The target is a tail assembly chaperone. Its binding site combines a largely nonpolar strand, the loops at either end, and neighbouring helices rich in charged and polar side chains.

Target sequence: MSNPEADELAQQLVTQATSEGRTVLVVGKGAHCTDLFDRIVAIDELPQRRSRSRRYIQYANGAEIHFRPATPDVARGFLSCDTLCILAPITEAARASAEPTLSNTDEPMILSTFAYAPEEED

Starting design, an 81-residue minibinder: QRVVRERQDDPDQTVRIVLYEGPSGALMLRAQARIRVGAPGRPRRRRVYAVIRPVEEAAIERTVEELDRYIAERLAEIAAQ

Backbone model:
Amino acid sequence: MSNPEADELAQQLVTQATSEGRTVLVVGKGAHCTDLFDRIVAIDELPQRRSRSRRYIQYANGAEIHFRPATPDVARGFLSCDTLCILAPITEAARASAEPTLSNTDEPMILSTFAYAPEEED
Amino acid sequence: QRVVRERQDDPDQTVRIVLYEGPSGALMLRAQARIRVGAPGRPRRRRVYAVIRPVEEAAIERTVEELDRYIAERLAEIAAQ
């Protein structure tokens, strides 16, 4: 399905993980996370490990992309990320809970969509 | 790629909005703020806030204004923390 926002986001996250060594946490509705996961694994940069059920992708350089539902306890048990990717819209409570996962490394990033729309029909 | 808006309110805060063609060929806007935050007497940290959005050519100016407002609101929320 064509969704240029989702396709651009998927490519940016793969580039950050594989070329910049950044670990990413994706936060959004469960269906949105699943859609982005599928778009990412379809890109021609094969991950070292991937688990749809555990909602993560790991690349050979050790960088990881994790996917969590946008709930107030999203950060529970999560160590840190270099990029927090928000699949908007999410509640402010979920956003505030996710922001502390940003690492203390140089130039942490919050990257969001304006409104993630994985399934569009003409 | 074309920078359609750029400002530096001070050395610690820059905003850029770029128009570009995404991987699917669609026109995209990326609004990005690079800021430095930190308490007095502590090392300041850089932080980047970015948002992407597809855009139709006829709507570019309107969408740039929406993204500029969105990023400004985000920066104001950060300043209030």
């Amino acid at each position: 399905m064509s969704n240029p926002e989702a396709d651009e986001l998927a490519q940016q996250l793969v580039t950050q993980a594989t070329s910049e060594g950044r670990t990413v946490l994706v936060v959004g509705k469960g269906a949105h996370c699943t859609d982005l996961f599928d778009r990412i694994v379809a890109i021609d940069e094969l991950p070292q490990r991937r688990s749809r059920s555990r909602r993560y992708i790991q690349y050979a350089n050790g960088a990881e992309i994790h996917f969590r539902p946008a709930t107030p306890d999203v950060a529970r048990g999560f160590l840190s990320c270099d990029t927090l990717c928000i699949l908007a819209p999410i509640t402010e409570a979920a956003r505030a809970s996710a922001e502390p996962t940003l690492s203390n490394t140089d130039e942490p990033m919050i990257l969001s969509t304006f409104a993630y729309a994985p399934e569009e029909e003409d | 790629q074309r920078v359609v808006r750029e400002r530096q309110d001070d050395p610690d805060q820059t905003v850029r909005i770029v128009l570009y063609e995404g991987p699917s060929g669609a026109l995209m806007l990326r609004a990005q703020a690079r800021i430095r935050v930190g308490a007095p007497g502590r090392p300041r940290r850089r932080r980047v806030y970015a948002v992407i959005r597809p855009v139709e050519e006829a709507a570019i100016e309107r969408t740039v204004e929406e993204l500029d407002r969105y990023i400004a609101e985000r920066l104001a929320e950060i300043a209030a923390q």

All structures and binding effects described here are computed, and none has been measured.

At the start, the binder's fourth strand pairs with the target through backbone hydrogen bonds from Val48, Ala50 and Ile52 to target Pro108, Ile110 and Ser112. Binder Tyr20, Ala26, Met28 and Arg30 face the target helix carrying Pro4, Glu8 and Gln12. Each step mutates the running best, which is initially this design.

Step 1. What happens with glycine in place of binder Ala26 and proline in place of Arg34?

Prediction: The pair is severely damaging and is dropped. Ala26 rests against target Pro4 and Arg34 forms a salt bridge with target Glu107, whereas the variant has no reliable bound arrangement. Glycine and proline both tend to destabilize strands, so the binder's sheet may suffer along with these contacts.

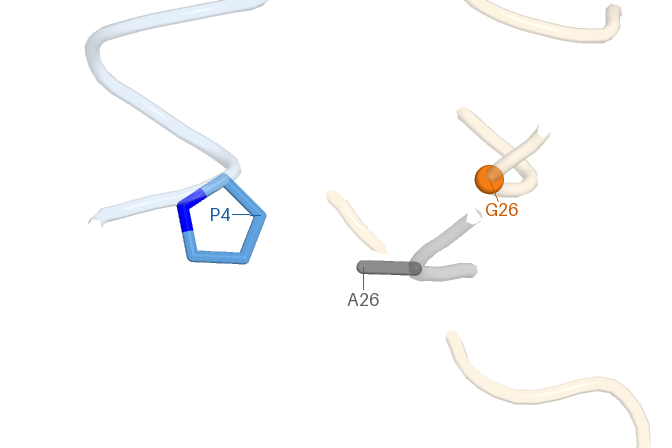
Glycine in place of binder Ala26 near target Pro4, with the old side chain gray, the new residue orange and target residues blue. Each close-up shows one of several predicted models, with close polar atoms joined by dashes; a bond that most other predictions lack is treated as absent in the text.

Step 2. How does the binder fare with arginine in place of Tyr49 and asparagine in place of Tyr70?

Prediction: It is far inferior by the score, so the starting design stays. Tyr49 lies against target Ile110, and Tyr70 grazes target Ser112. The variant cannot be placed with confidence, perhaps because losing both rings removes packing at the interface or within the binder.

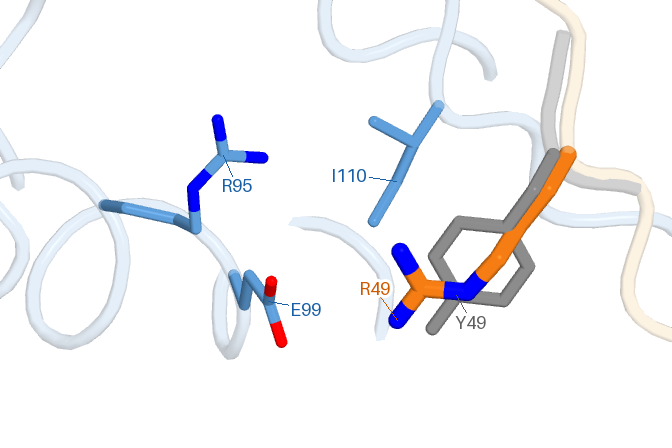
Arginine in place of binder Tyr49, with target Arg95, Glu99 and Ile110.

Step 3. What follows from glutamate in place of both Tyr20 and Ala50 in the binder?

Prediction: Binding is expected to weaken greatly, and neither mutation is kept. Tyr20 hydrogen-bonds to target Glu8, and Ala50 sits in the middle of the strand pairing. No convincing complex emerges afterwards. Glu20 may repel target Glu8, while Glu50 may bring a charge into nonpolar surroundings.

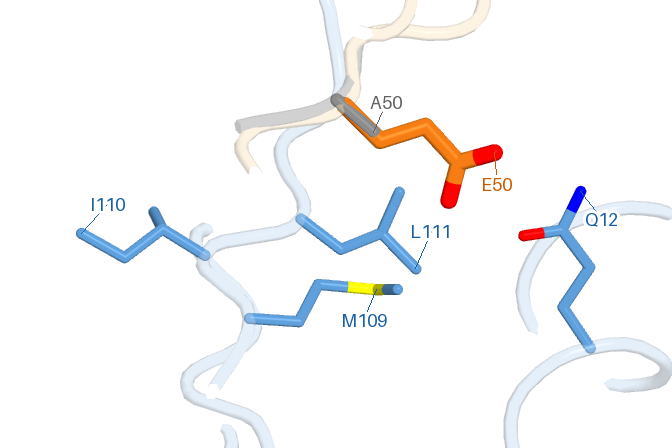
Glutamate in place of binder Ala50, overlaid on the earlier pose, with target Gln12, Met109, Ile110 and Leu111.

Step 4. What about asparagine in place of both binder Arg45 and Val51?

Prediction: This is highly damaging and is discarded. Arg45 hydrogen-bonds to target Asn104, and Val51 nestles against target Thr113 and Phe114. The variant's position is uncertain. Asparagine is polar and less suited to strands than valine, which could unsettle the pairing.

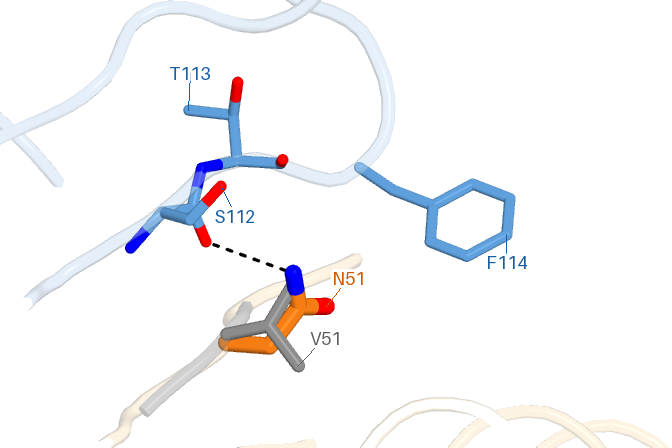
Asparagine in place of binder Val51, with target Ser112, Thr113 and Phe114.

Step 5. What is the effect of leucine in place of both binder Ile52 and Tyr70?

Prediction: The pair is tolerated, leaving the running best unchanged. Ile52 touches target Glu8 and Leu9. Leu52 meets target Leu9, Gln12 and Leu111, keeps the backbone bond to Ser112 and adds one to Phe114. Leu70 makes no lasting contact, and binder Val51 and Leu67 lose target Thr113 and Phe114, respectively. These gains and losses may cancel.

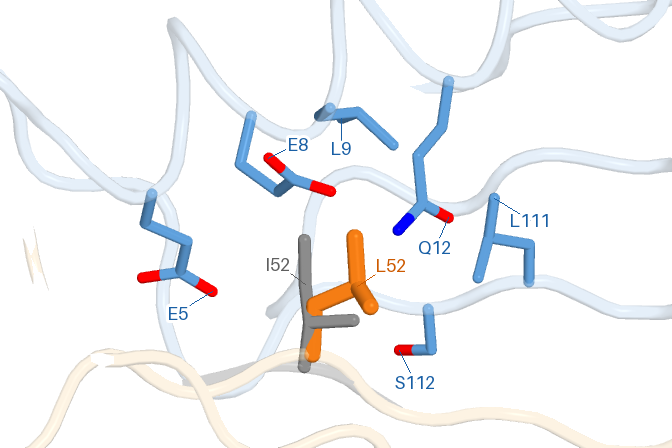
Leucine in place of binder Ile52, with target Glu8, Leu9, Gln12 and Leu111.

Step 6. What does isoleucine in place of binder Tyr49 do?

Prediction: It makes little difference by the score, and tyrosine stays. Isoleucine only brushes target Ile110, where the ring packs more fully, suggesting that an aromatic side chain is not essential here.

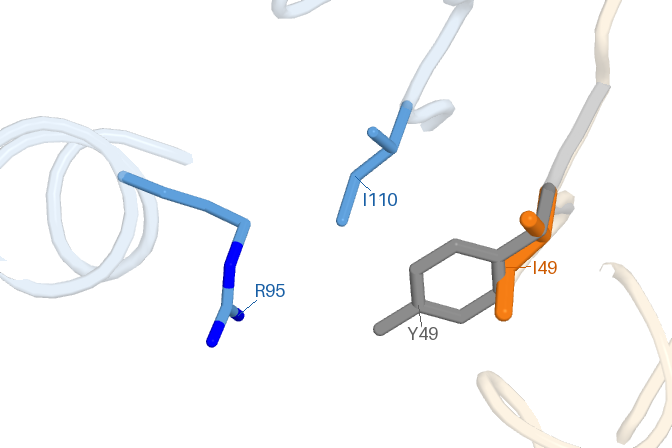
Isoleucine in place of binder Tyr49, with target Arg95 and Ile110.

Step 7. How does threonine in place of both binder Arg45 and Val51 compare?

Prediction: The pair is tolerated but not adopted. Thr45 gives up target Asn104. Thr51 still touches target Phe114 and hydrogen-bonds to the backbone of target Ser112, although binder Ile52 loses its bond there. Threonine branches like valine, which may explain why it serves where the asparagines do not.

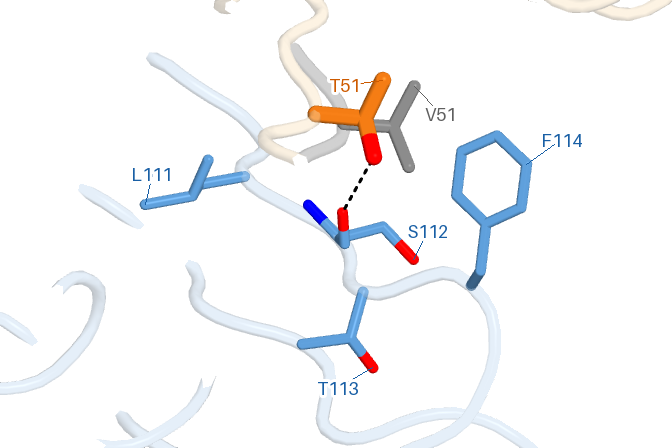
Threonine in place of binder Val51, with target Ser112, Thr113 and Phe114.

Step 8. What comes of tryptophan in place of binder Arg47 and alanine in place of Pro54?

Prediction: The pair is expected to strengthen binding and becomes the running best. Arg47 only skims target Leu102 and Pro108, while tryptophan settles against both and Ile110, a nonpolar patch. Ala54 keeps proline's contact with target Glu5, adds target Pro4, and forms a backbone hydrogen bond to Glu5, plausibly through the amide hydrogen that proline lacks. Binder Arg45 also gains bonds to the target backbone at Leu102 and Thr105. Either mutation could account for the gain.

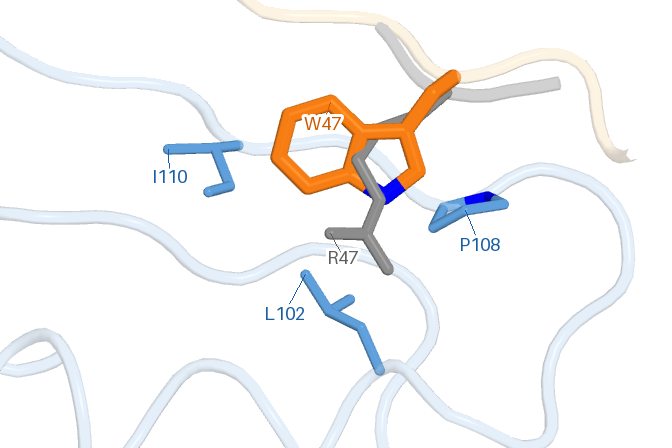
Tryptophan in place of binder Arg47, with target Leu102, Pro108 and Ile110.

Step 9. What happens with leucine in place of binder Trp47?

Prediction: Leucine is superior by the score and is carried forward. Packing shifts from target Leu102, Pro108 and Ile110 to Pro108 and Met109, and binder Glu77 gains a salt bridge with target Arg95. A smaller nonpolar side chain may fit more easily beside the paired strands.

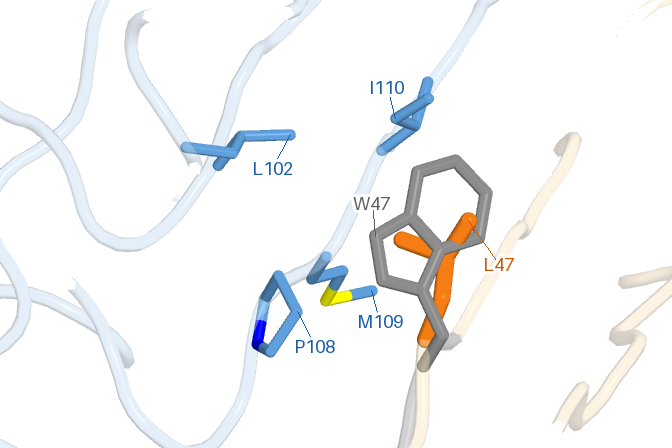
Leucine in place of binder Trp47, with target Leu102, Pro108, Met109 and Ile110.

Step 10. What about threonine in place of binder Arg45 and asparagine in place of Arg53?

Prediction: The pair is tolerated, and the running best keeps both arginines. Thr45 retains contact with target Pro108 but loses arginine's hydrogen bonds to the target backbone at Leu102, Ser103 and Thr105. Asn53 touches target Phe114, as Arg53 does. The lost bonds seem dispensable, or new packing elsewhere may compensate.

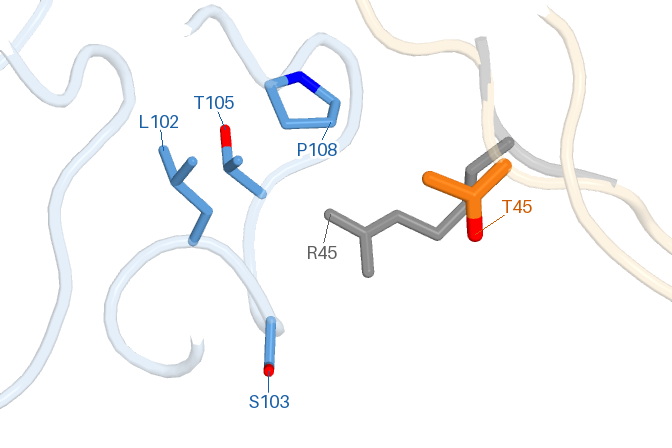
Threonine in place of binder Arg45, with target Leu102, Ser103, Thr105 and Pro108.

Step 11. How does the binder fare with aspartate in place of Ala72 and alanine in place of Glu77?

Prediction: The pair is advantageous and joins the running best. Glu77 bridges to target Arg95 but also lies near the similarly charged target Glu92. Ala77 engages neither, and position 72 has no lasting target contact before or after. Binder Tyr49 now hydrogen-bonds to Arg95, and binder Arg74 pairs with Glu92, though it also approaches the positive Arg95. Relieving repulsion between the glutamates may help, but neither mutation is tested alone.

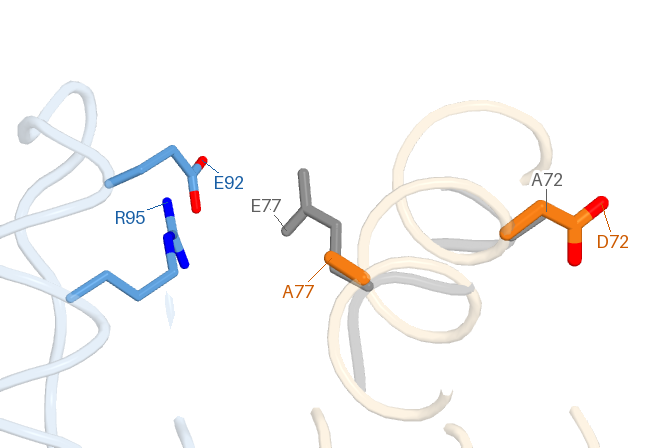
Alanine in place of binder Glu77 and aspartate in place of Ala72, with target Glu92 and Arg95.

Step 12. What does histidine in place of binder Met28 do?

Prediction: It is expected to weaken binding sharply, so methionine stays. Met28 leans on target Glu8, whereas histidine touches target Ala115 and bonds to its backbone, with the binder docked differently. A flexible, nonpolar chain may suit the original helix contact better than a polar ring.

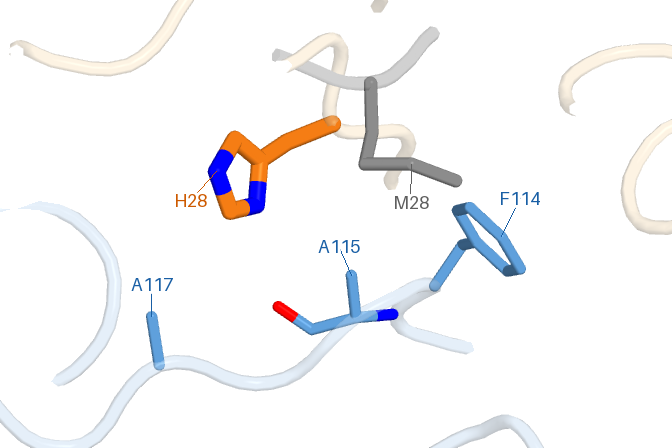
Histidine in place of binder Met28, the old binder overlaid on the new pose, with target Phe114, Ala115 and Ala117.

Step 13. What follows from lysine in place of both binder Tyr49 and Ala54?

Prediction: The variant is far inferior by the score and is set aside. Tyr49 engages target Arg95 and Ile110, and Ala54 fits against target Glu5. With the lysines, no dependable complex is found. Lys49 might repel Arg95, and Lys54 might crowd the target helix.

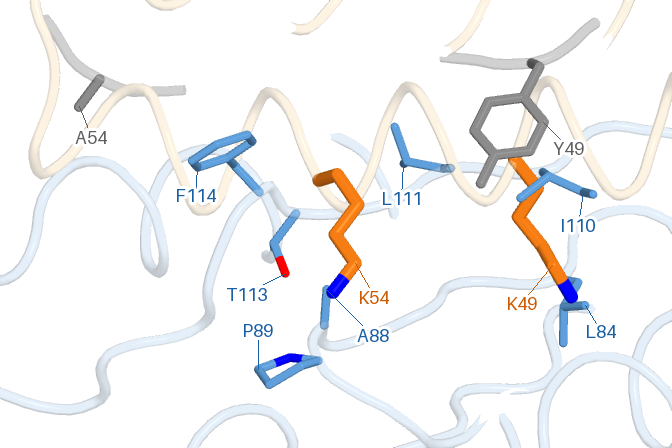
Lysine in place of binder Tyr49 and Ala54, overlaid on the earlier pose, with target residues including Ile110, Leu111, Thr113 and Phe114.

Step 14. What comes of lysine in place of binder Ile52 and arginine in place of Ala54?

Prediction: The pair is severely damaging and is not kept. Lys52 trades packing on target Leu9 for a salt bridge to Glu8 and a hydrogen bond to Gln12. Arg54 leaves target Glu5 to pair with Glu120. Binder Tyr20, Ala26 and Met28 also lose contacts with the target helix, so the new salt bridges apparently cannot replace a close fit there.

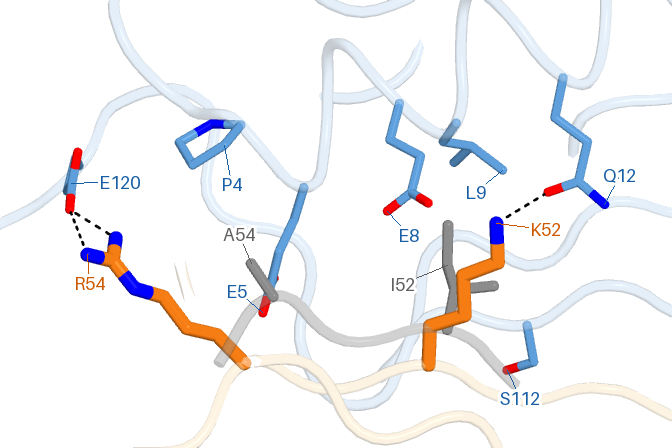
Lysine in place of binder Ile52 and arginine in place of Ala54, with target Glu5, Glu8, Leu9, Gln12 and Glu120.

Step 15. What is the effect of isoleucine in place of binder Ala50 and glutamine in place of Tyr70?

Prediction: Modelled binding weakens, and the running best stands. Ile50 keeps the backbone pairing and adds contact with target Met109 and Leu111, while Gln70, like tyrosine, touches target Phe114. However, binder Tyr20, Leu47 and Tyr49 lose their links to target Gln12, Met109 and Arg95, respectively. Extra bulk at position 50 may shift the interface, though glutamine could also contribute.

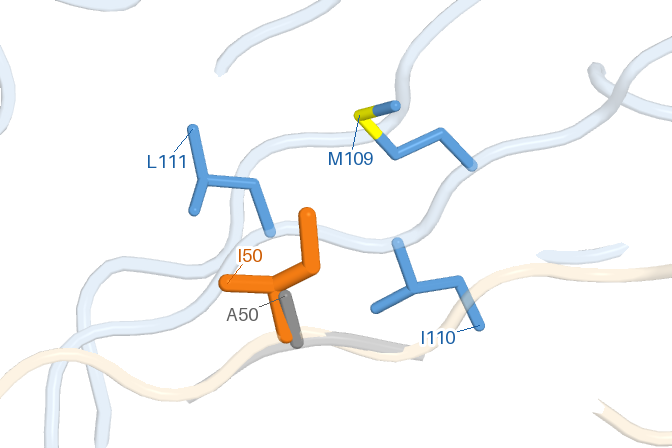
Isoleucine in place of binder Ala50, with target Met109, Ile110 and Leu111.

Step 16. How does methionine in place of binder Val48 compare?

Prediction: It is far inferior by the score, and valine remains. Val48 touches target Met109 and makes backbone bonds to Pro108 and Ile110. Met48 contacts the latter residues without those bonds, and the binder sits differently. Valine's branched shape probably helps hold the strands in register.

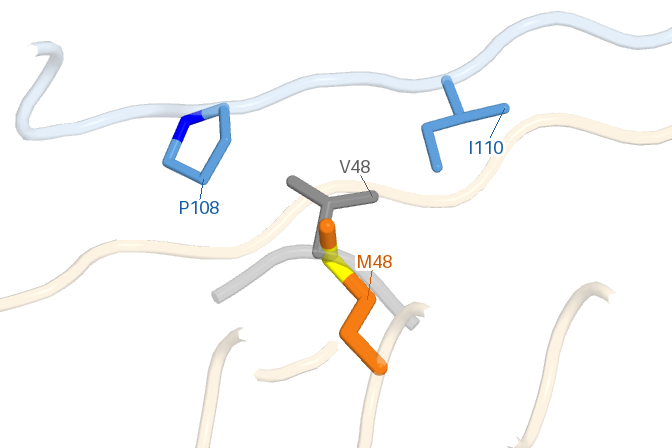
Methionine in place of binder Val48, the old binder overlaid on the new pose, with target Pro108 and Ile110.

The overall best is the design from step 11, which is far superior to the start by the score and has a confidently predicted interface. It carries leucine in place of Arg47, alanine in place of Pro54, aspartate in place of Ala72 and alanine in place of Glu77.

Its sequence: QRVVRERQDDPDQTVRIVLYEGPSGALMLRAQARIRVGAPGRPRRRLVYAVIRAVEEAAIERTVEELDRYIDERLAAIAAQ

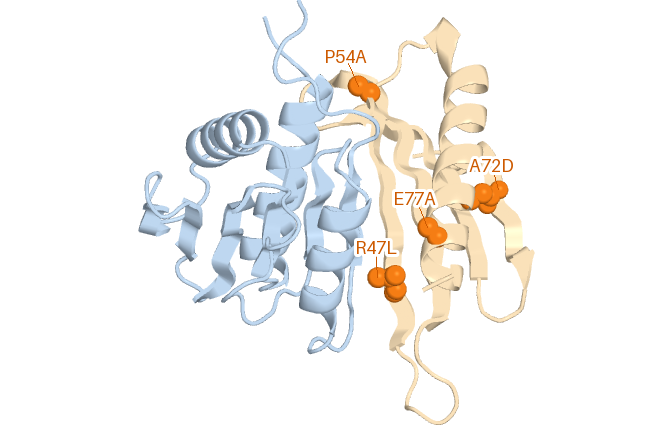
The whole final complex, with the target pale blue, the binder pale orange and side chains that differ from the start as orange spheres.

For this target, the predictions favor a binder strand whose positions 48, 50 and 52 pair with the backbone from target Pro108 to Ser112. The preferred side chains are valine at 48, a small alanine at 50, valine or threonine at 51, and isoleucine or leucine at 52, facing target Leu9. Alongside them, leucine at 47 suits the nonpolar patch around target Pro108, and tyrosine or isoleucine serves at 49. The target's first helix is best met by binder Tyr20, Ala26, Met28 and a small residue at 54 whose backbone can bond to target Glu5.

The predictions argue against methionine at binder position 48 and histidine at 28. Less certainly, because the mutations come in pairs, they disfavor charges at 49, 50, 52 and 54, acidic side chains beside target Glu8 or Glu92, and residues that destabilize the binder's strands. Overall, they favor preserving the strand pairing and the fit against the helix over adding new salt bridges at their expense.